How does a small protein hold a surface where greasy side chains, exposed backbone and charged groups lie side by side? It has to cover the hydrocarbon without leaving the polar groups unpartnered. That is the problem posed by this site on CbiO, the ATPase of an ABC-type cobalt transport system from Thermoproteota.

Here is the target: MSVIEARNLWFSYTRKNPVLKGVNLRVKAGEVVALAGPTGSGKSTLLLLLAGLLTPDKGEVLLDGRPLSEQLPMARQRIGILFQNPDDQLFNPTVYDEIAYALRSLGLEESIVRERVHSIARQLGIEELLPQPPYKLSIGQRRLVALASILVYDPDILLLDEPTANLDRQGIMVLSRAIRTAARRGKIVIMASHDLDAIIEYSTRTCILHDGRLYCKPTLDALREGVFETTSLPIPLGIRLLKYSLGGWEKVAELAKTVRRKPDGA

And here is the starting minibinder: MKRKKFTIEELKSFDLGGMNEAELIAELFRYDSDDVTDEELAEIRKYLRKHGFFDGDIKKSFSSYFFYLFRRR

The predicted pose of the binder on its target:
Amino acid sequence: MSVIEARNLWFSYTRKNPVLKGVNLRVKAGEVVALAGPTGSGKSTLLLLLAGLLTPDKGEVLLDGRPLSEQLPMARQRIGILFQNPDDQLFNPTVYDEIAYALRSLGLEESIVRERVHSIARQLGIEELLPQPPYKLSIGQRRLVALASILVYDPDILLLDEPTANLDRQGIMVLSRAIRTAARRGKIVIMASHDLDAIIEYSTRTCILHDGRLYCKPTLDALREGVFETTSLPIPLGIRLLKYSLGGWEKVAELAKTVRRKPDGA
Amino acid sequence: MKRKKFTIEELKSFDLGGMNEAELIAELFRYDSDDVTDEELAEIRKYLRKHGFFDGDIKKSFSSYFFYLFRRR
């Protein structure tokens, strides 16, 4: 059962202006955590630190109670990160090669690689794209390819940076299924998002990054207490109309709780 | 590109006669509400009721749509 922890994390790119100022976070198997906060607040930086792609100035990241730094590079196969810009993540000649890359790096036989690449591509509805170069794809298609490239090796921890951005309706349905399936299977999901409807739909906890510090609350409690009005997150007109029509955030939270109890596909 | 504040004038530009409830809900999720006042929300609610939308239990209307895709692209 996986646990990832940020313990007293400090980080700055320039030593003069810290981005993170003693951040604490502990996420257990099956949790879906939303990172919220204004642009430039350090959400992507925190994800990179949790992935072991940045080294903190102070504090540490723990994976299953041990420092992540002592478990690298092998622990990288347990962590998948979806970058905000898919062009920062996609670098292979074809979609097939992009999805196969991590499996080949693990030393798997090509027959197994082929089976797993086709399987995940089918699940995400992108099997037809496998022979194509990524530059010919829409940005939404490239994001699904990037998602396939991390899901294919079945990590324990998914770190998702703005995962709903630029997805059409079908892409959002595919992503929704992947997040819910991962959580059901005991995976950890941590997503940075500005999309309040995605936060309400998927997350169990919302963590707000403000002035380099992180404050977490169960998502339905944050919604009930009107916490999202005190952030810089856009509130969709539909949600605001609901709050007005129902007479408060408590009623909106009741509705959200009811909807989240319904199974996928019901 | 910078967006204008959502107003009752914007809502009046919708082809409400050609929309069903699900289509309207999807449209309402395309707009931010950052500068919309409660008085303006009351006007929006009244206008929608006048045109036959959400006259009954608004909770049921939104709950059947909320998970699927309350954002239409």

All structures here are models, and it is computation, not experiment, that decides whether a change helps, hurts or preserves binding.

The binder has 73 residues, so any higher number belongs to the target. Its second helix and the following loop meet target residues I235 to I239. Its third helix lies against R240 to S245, and its fourth reaches across to D197, E201 and V259.

We begin with F29M and L69T, and predicted affinity increases. In the second helix, methionine covers the same target residues as phenylalanine did: P236, G238 and I239. In the fourth, T69 grazes R169, S176 and E201, where leucine had no steady partner, while binder F70 leaves D197. A flexible methionine may fit more comfortably, but neither substitution can claim the gain alone. Both enter the running best.

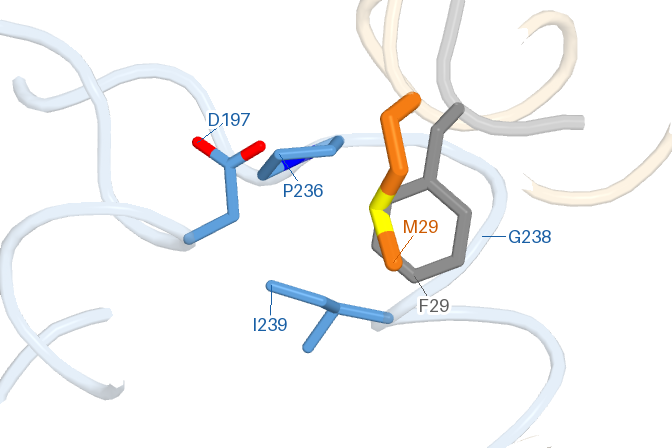
F29M beside D197, P236, G238 and I239, with the old side chain gray, the new one orange and target residues blue. Dashes in these pictures mark polar contacts in a single prediction; a bond that most other predictions lack is treated as absent in the text.

With F6W, L28Q and L41V, the predicted effect is strongly negative. No reliable pose emerges. The binder's F6 and L28 had rested on target L237, and L41 on R240, L241 and Y244, so the mutant disturbs a largely hydrophobic patch from several sides.

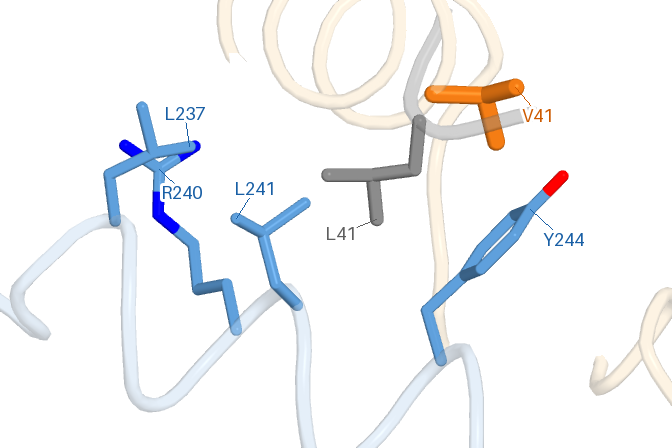
L41V near target L237, R240, L241 and Y244.

Combining L28Q, A42Y and I44Y is predicted to be severely damaging, and again the complex cannot be modelled with confidence. L28 had hydrogen bonded to the backbone of target L237 and G238, while A42 touched Y244 and I44 touched L241. Glutamine's polarity or the tyrosines' bulk could be responsible.

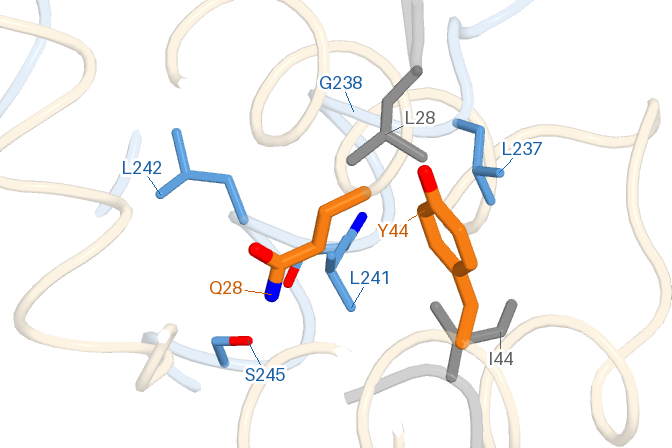
L28Q and I44Y laid onto the earlier pose, near target L237, G238, L241 and S245.

The pair F70R and R72H leaves predicted affinity about the same. F70 had leaned on target R180. Arginine keeps that contact, reaches V259 and R260, and adds hydrogen bonds, while H72 finds M173. Placing a positive charge beside R180 may cancel those gains. We keep the running best.

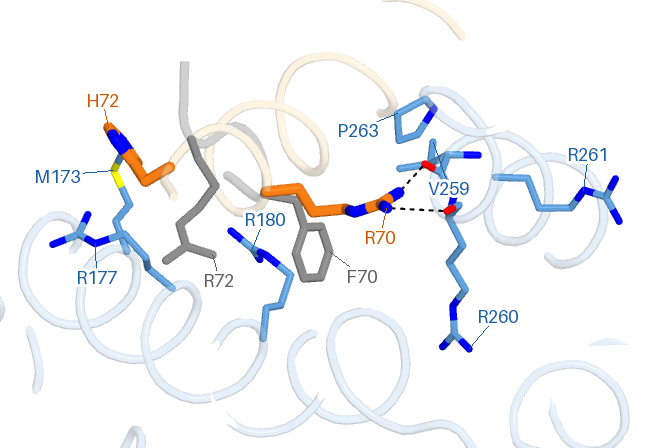
F70R and R72H with target M173, R180, V259 and R260.

Under D38M alone, the modelled interaction gets weaker. Methionine still touches target Y244 from the third helix, but cannot replace aspartate's salt bridge to R240. Binder V36 also loses its backbone hydrogen bond to that arginine. New contacts from Y68 and T69 apparently cannot compensate.

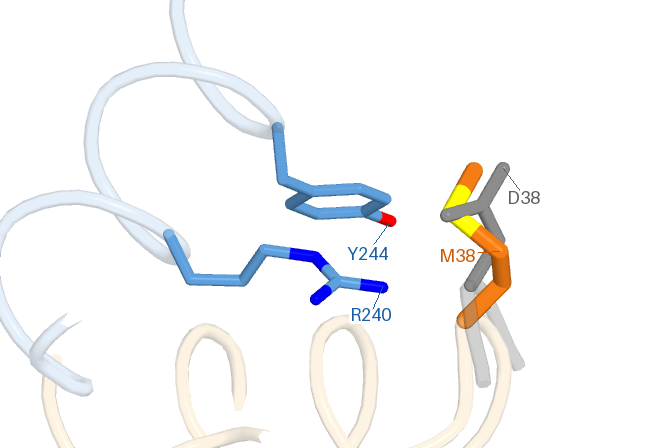
D38M beside target R240 and Y244.

Predicted affinity decreases sharply for L28H, L41I and R72Q, with no trustworthy placement of the binder. R72 had no steady partner, so suspicion falls on the leucines that faced target L237 and L241, though we cannot say which matters more.

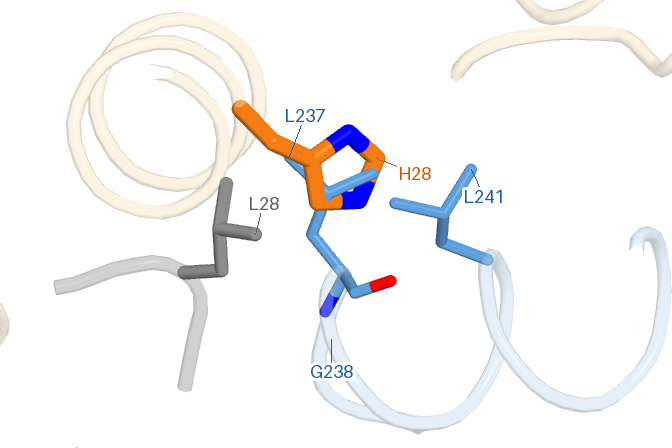
L28H laid onto the earlier pose, near target L237, G238 and L241.

R71G, in the binder's tail, is predicted to be advantageous. Arginine had no lasting contact, whereas glycine's backbone hydrogen bonds to target R180. Nearby, F66 and F70 settle onto D197, and F70 also meets I172, although binder R3 loses a salt bridge to D197. Glycine's freedom probably lets the end of the fourth helix lie closer. This mutant becomes the running best.

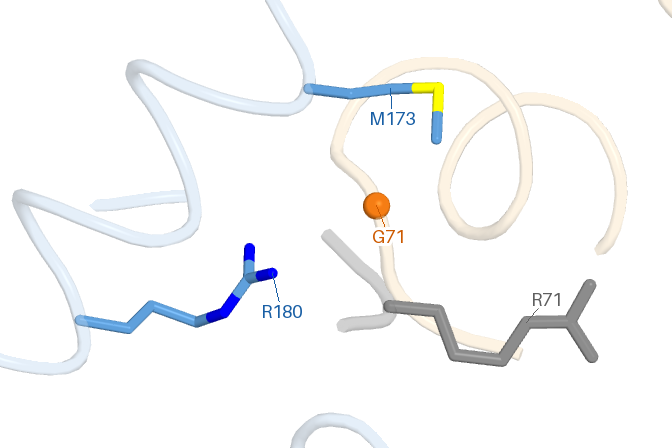
R71G near target M173 and R180, with the old binder laid onto the new pose.

For L41K, the modelled interaction gets much weaker. Lysine still lies along target R240 and L241, but it loses Y244 and brings a positive charge close to R240. The salt bridge from binder D38 disappears too. This position seems to need an uncharged side chain that packs beside the arginine without repelling it.

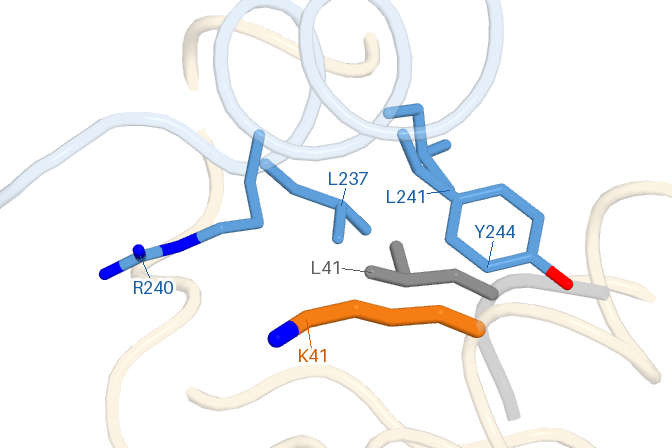
L41K among target L237, R240, L241 and Y244.

Together, T7N and S33A are predicted to be tolerated, and the running best stands. Position 7 has no steady contact either way. In the loop, alanine gives up serine's side-chain hydrogen bond to target I235 but keeps the backbone bond, along with the packing on L237 and R240. The hydroxyl looks dispensable.

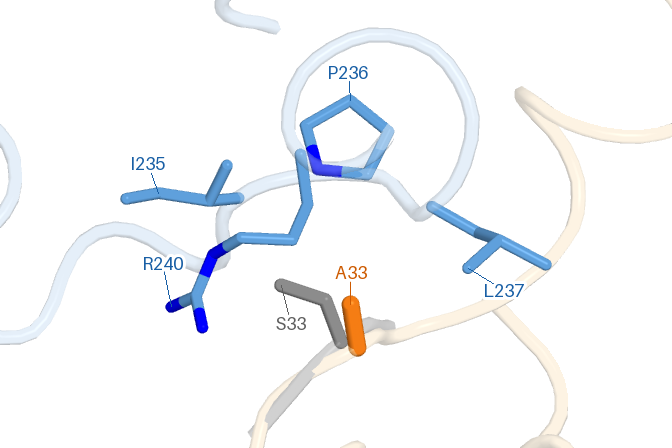
S33A against target I235, P236, L237 and R240.

When D38M comes with R45S and F70Y, predicted affinity decreases. The salt bridge to target R240 is gone, and serine only brushes S245, to which R45 had hydrogen bonded. Tyrosine gains hydrogen bonds to D197 and A198, but the backbone bonds from binder positions 70 and 71 to R180 vanish. Since D38M is unfavorable by itself, we cannot judge the other substitutions.

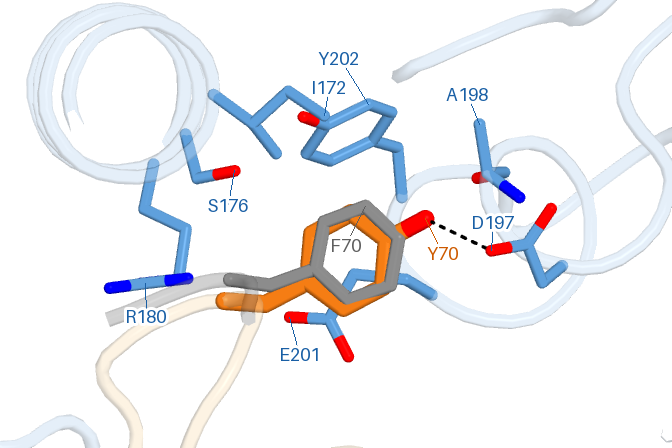
F70Y with target I172, R180, D197, A198, E201 and Y202.

The predicted effect of S33W with V36D is heavily negative, and the pose becomes uncertain. Both loop residues had touched target L237, with S33 bonded to I235 and the backbone of V36 to R240. Tryptophan may crowd this close approach, or aspartate may sit poorly against leucine.

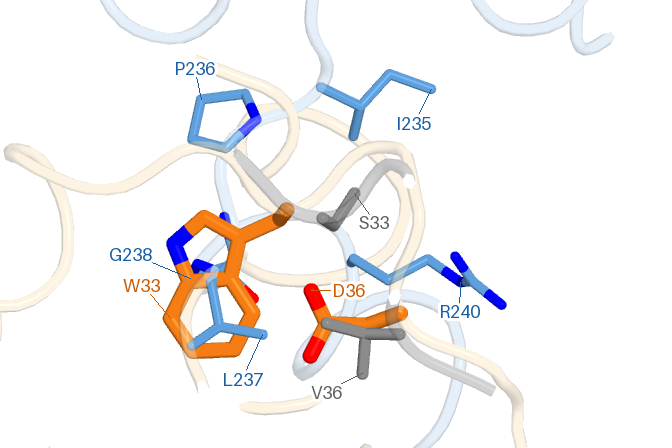
S33W and V36D laid onto the earlier pose, near target I235, L237 and R240.

S33P is predicted to be damaging. Proline still rests on target L237 and R240, but both kinds of hydrogen bond to I235 are lost, as is the salt bridge from binder D38. Proline lacks the amide hydrogen that alanine retains and restricts the loop's shape, which suggests that the backbone is what counts here.

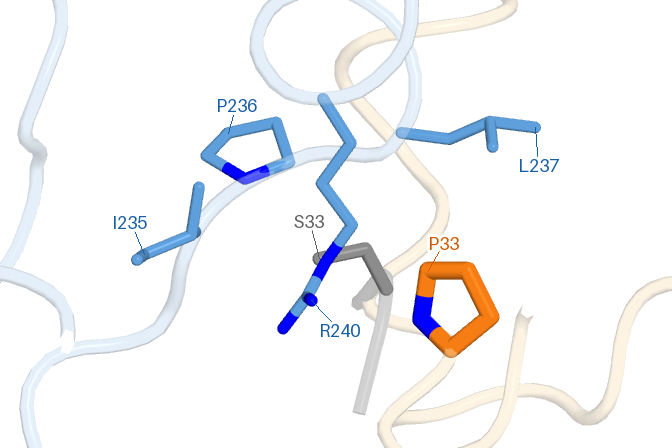
S33P against target I235, P236, L237 and R240.

With D34S, the modelled interaction is essentially unchanged. Neither aspartate nor serine holds on to the target from this loop position, so the charge appears to matter little. The substitution is not kept.

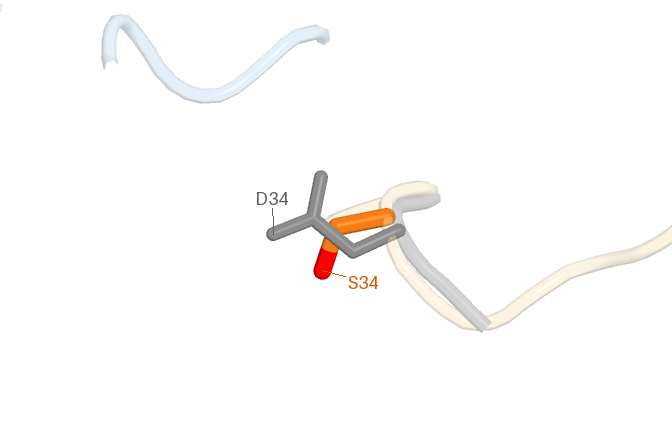
D34S, with no target residue close enough to draw.

Pairing L28I with G71V makes predicted affinity decrease steeply and leaves no dependable model of the complex. Both positions had used their backbones, L28 to bond with target G238 and G71 with R180. Isoleucine and valine branch next to the backbone and could distort either arrangement.

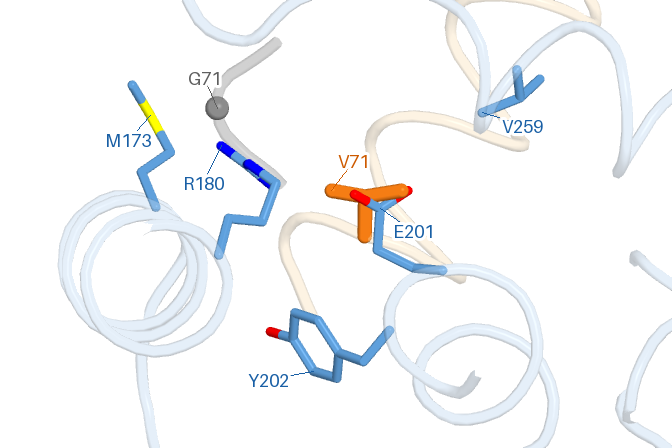
G71V laid onto the earlier pose, near target M173, R180 and E201.

Y31F has a neutral predicted effect. Phenylalanine preserves both the backbone hydrogen bond and the packing with target L237, so the tyrosine hydroxyl seems to add little. The running best keeps Y31.

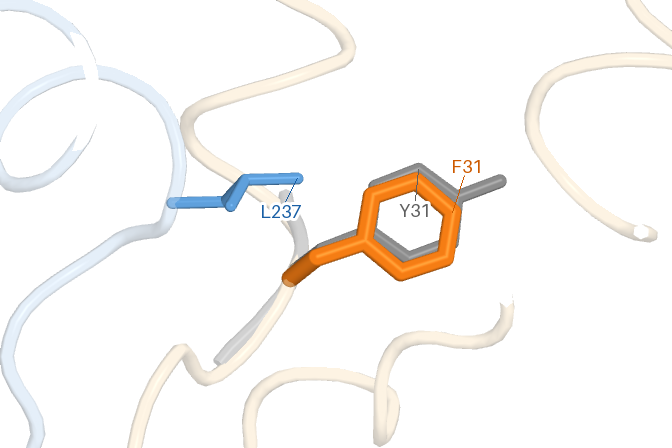
Y31F beside target L237.

Bring together I25F, S33A and D34S, and the modelled interaction gets stronger. From the second helix, F25 reaches target G238 and L242, where isoleucine made no steady contact. A33 keeps its backbone bond to I235, and S34 now hydrogen bonds to that residue's backbone too. The loop substitutions looked neutral earlier, making the new ring a plausible cause, but it is never tested alone and S34 behaves differently here. All three join the running best.

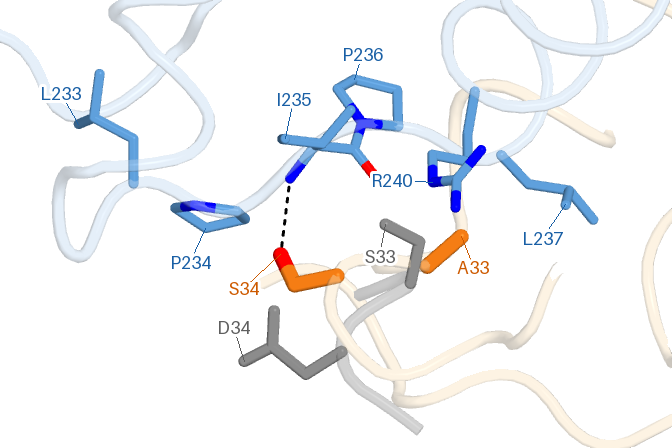
S33A and D34S along target P234, I235, P236, L237 and R240.

For I8M, F54K and S63V, the predicted effect is negative. Positions 8 and 54 have no steady target contact before or after. V63 packs against target L255 and V259, where serine only skimmed V259 and K262. These contacts do not explain the loss, though replacing I8 or F54 might unsettle the binder's own fold.

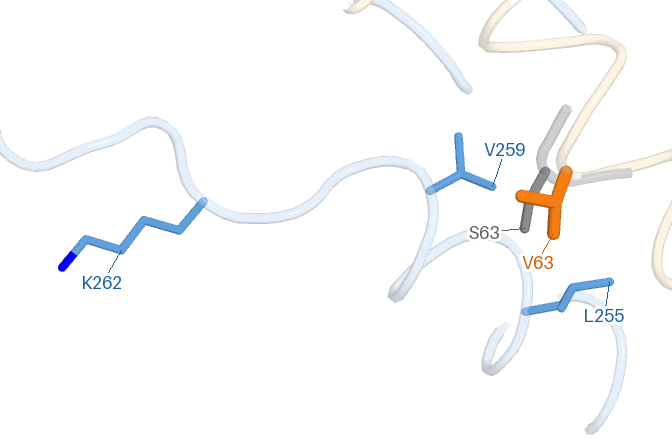
S63V near target L255, V259 and K262.

The best design overall therefore carries I25F, F29M, S33A, D34S, L69T and R71G. Its interface is modelled with confidence, and its predicted affinity is far above that of the start.

Its sequence is: MKRKKFTIEELKSFDLGGMNEAELFAELMRYDASDVTDEELAEIRKYLRKHGFFDGDIKKSFSSYFFYTFGRR

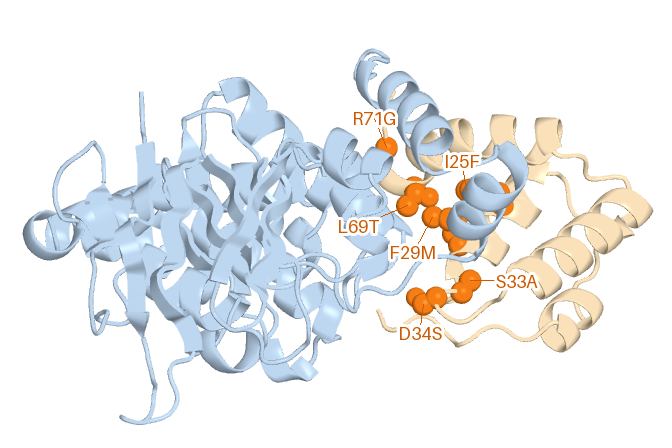
The final complex, with the target pale blue, the binder pale orange and side chains that differ from the start as orange spheres.

So what does this target want? The predictions favor hydrophobic cover for its P236 to Y244 stretch, supplied by binder F6, F25, L28, M29, L41 and I44. Lysine at 41 is strongly disfavored. Leucine is the prudent choice at 28, since every mutant replacing it loses a reliable pose, though always alongside other substitutions.

They also favor a loop whose backbone pairs with target I235 and L237. That means a small residue such as alanine or serine at 33, avoiding proline and probably great bulk, while either tyrosine or phenylalanine serves at 31. Target R240 is best met by the negative charge of D38 and the backbone of V36, with no lysine crowding it.

Along the fourth helix, binder F62, F66 and F70 spread aromatic rings over target L242, V259, I200 and I172, although position 70 shows some latitude. Just beyond, the predictions prefer glycine at 71, where flexibility appears to help the binder's backbone reach target R180.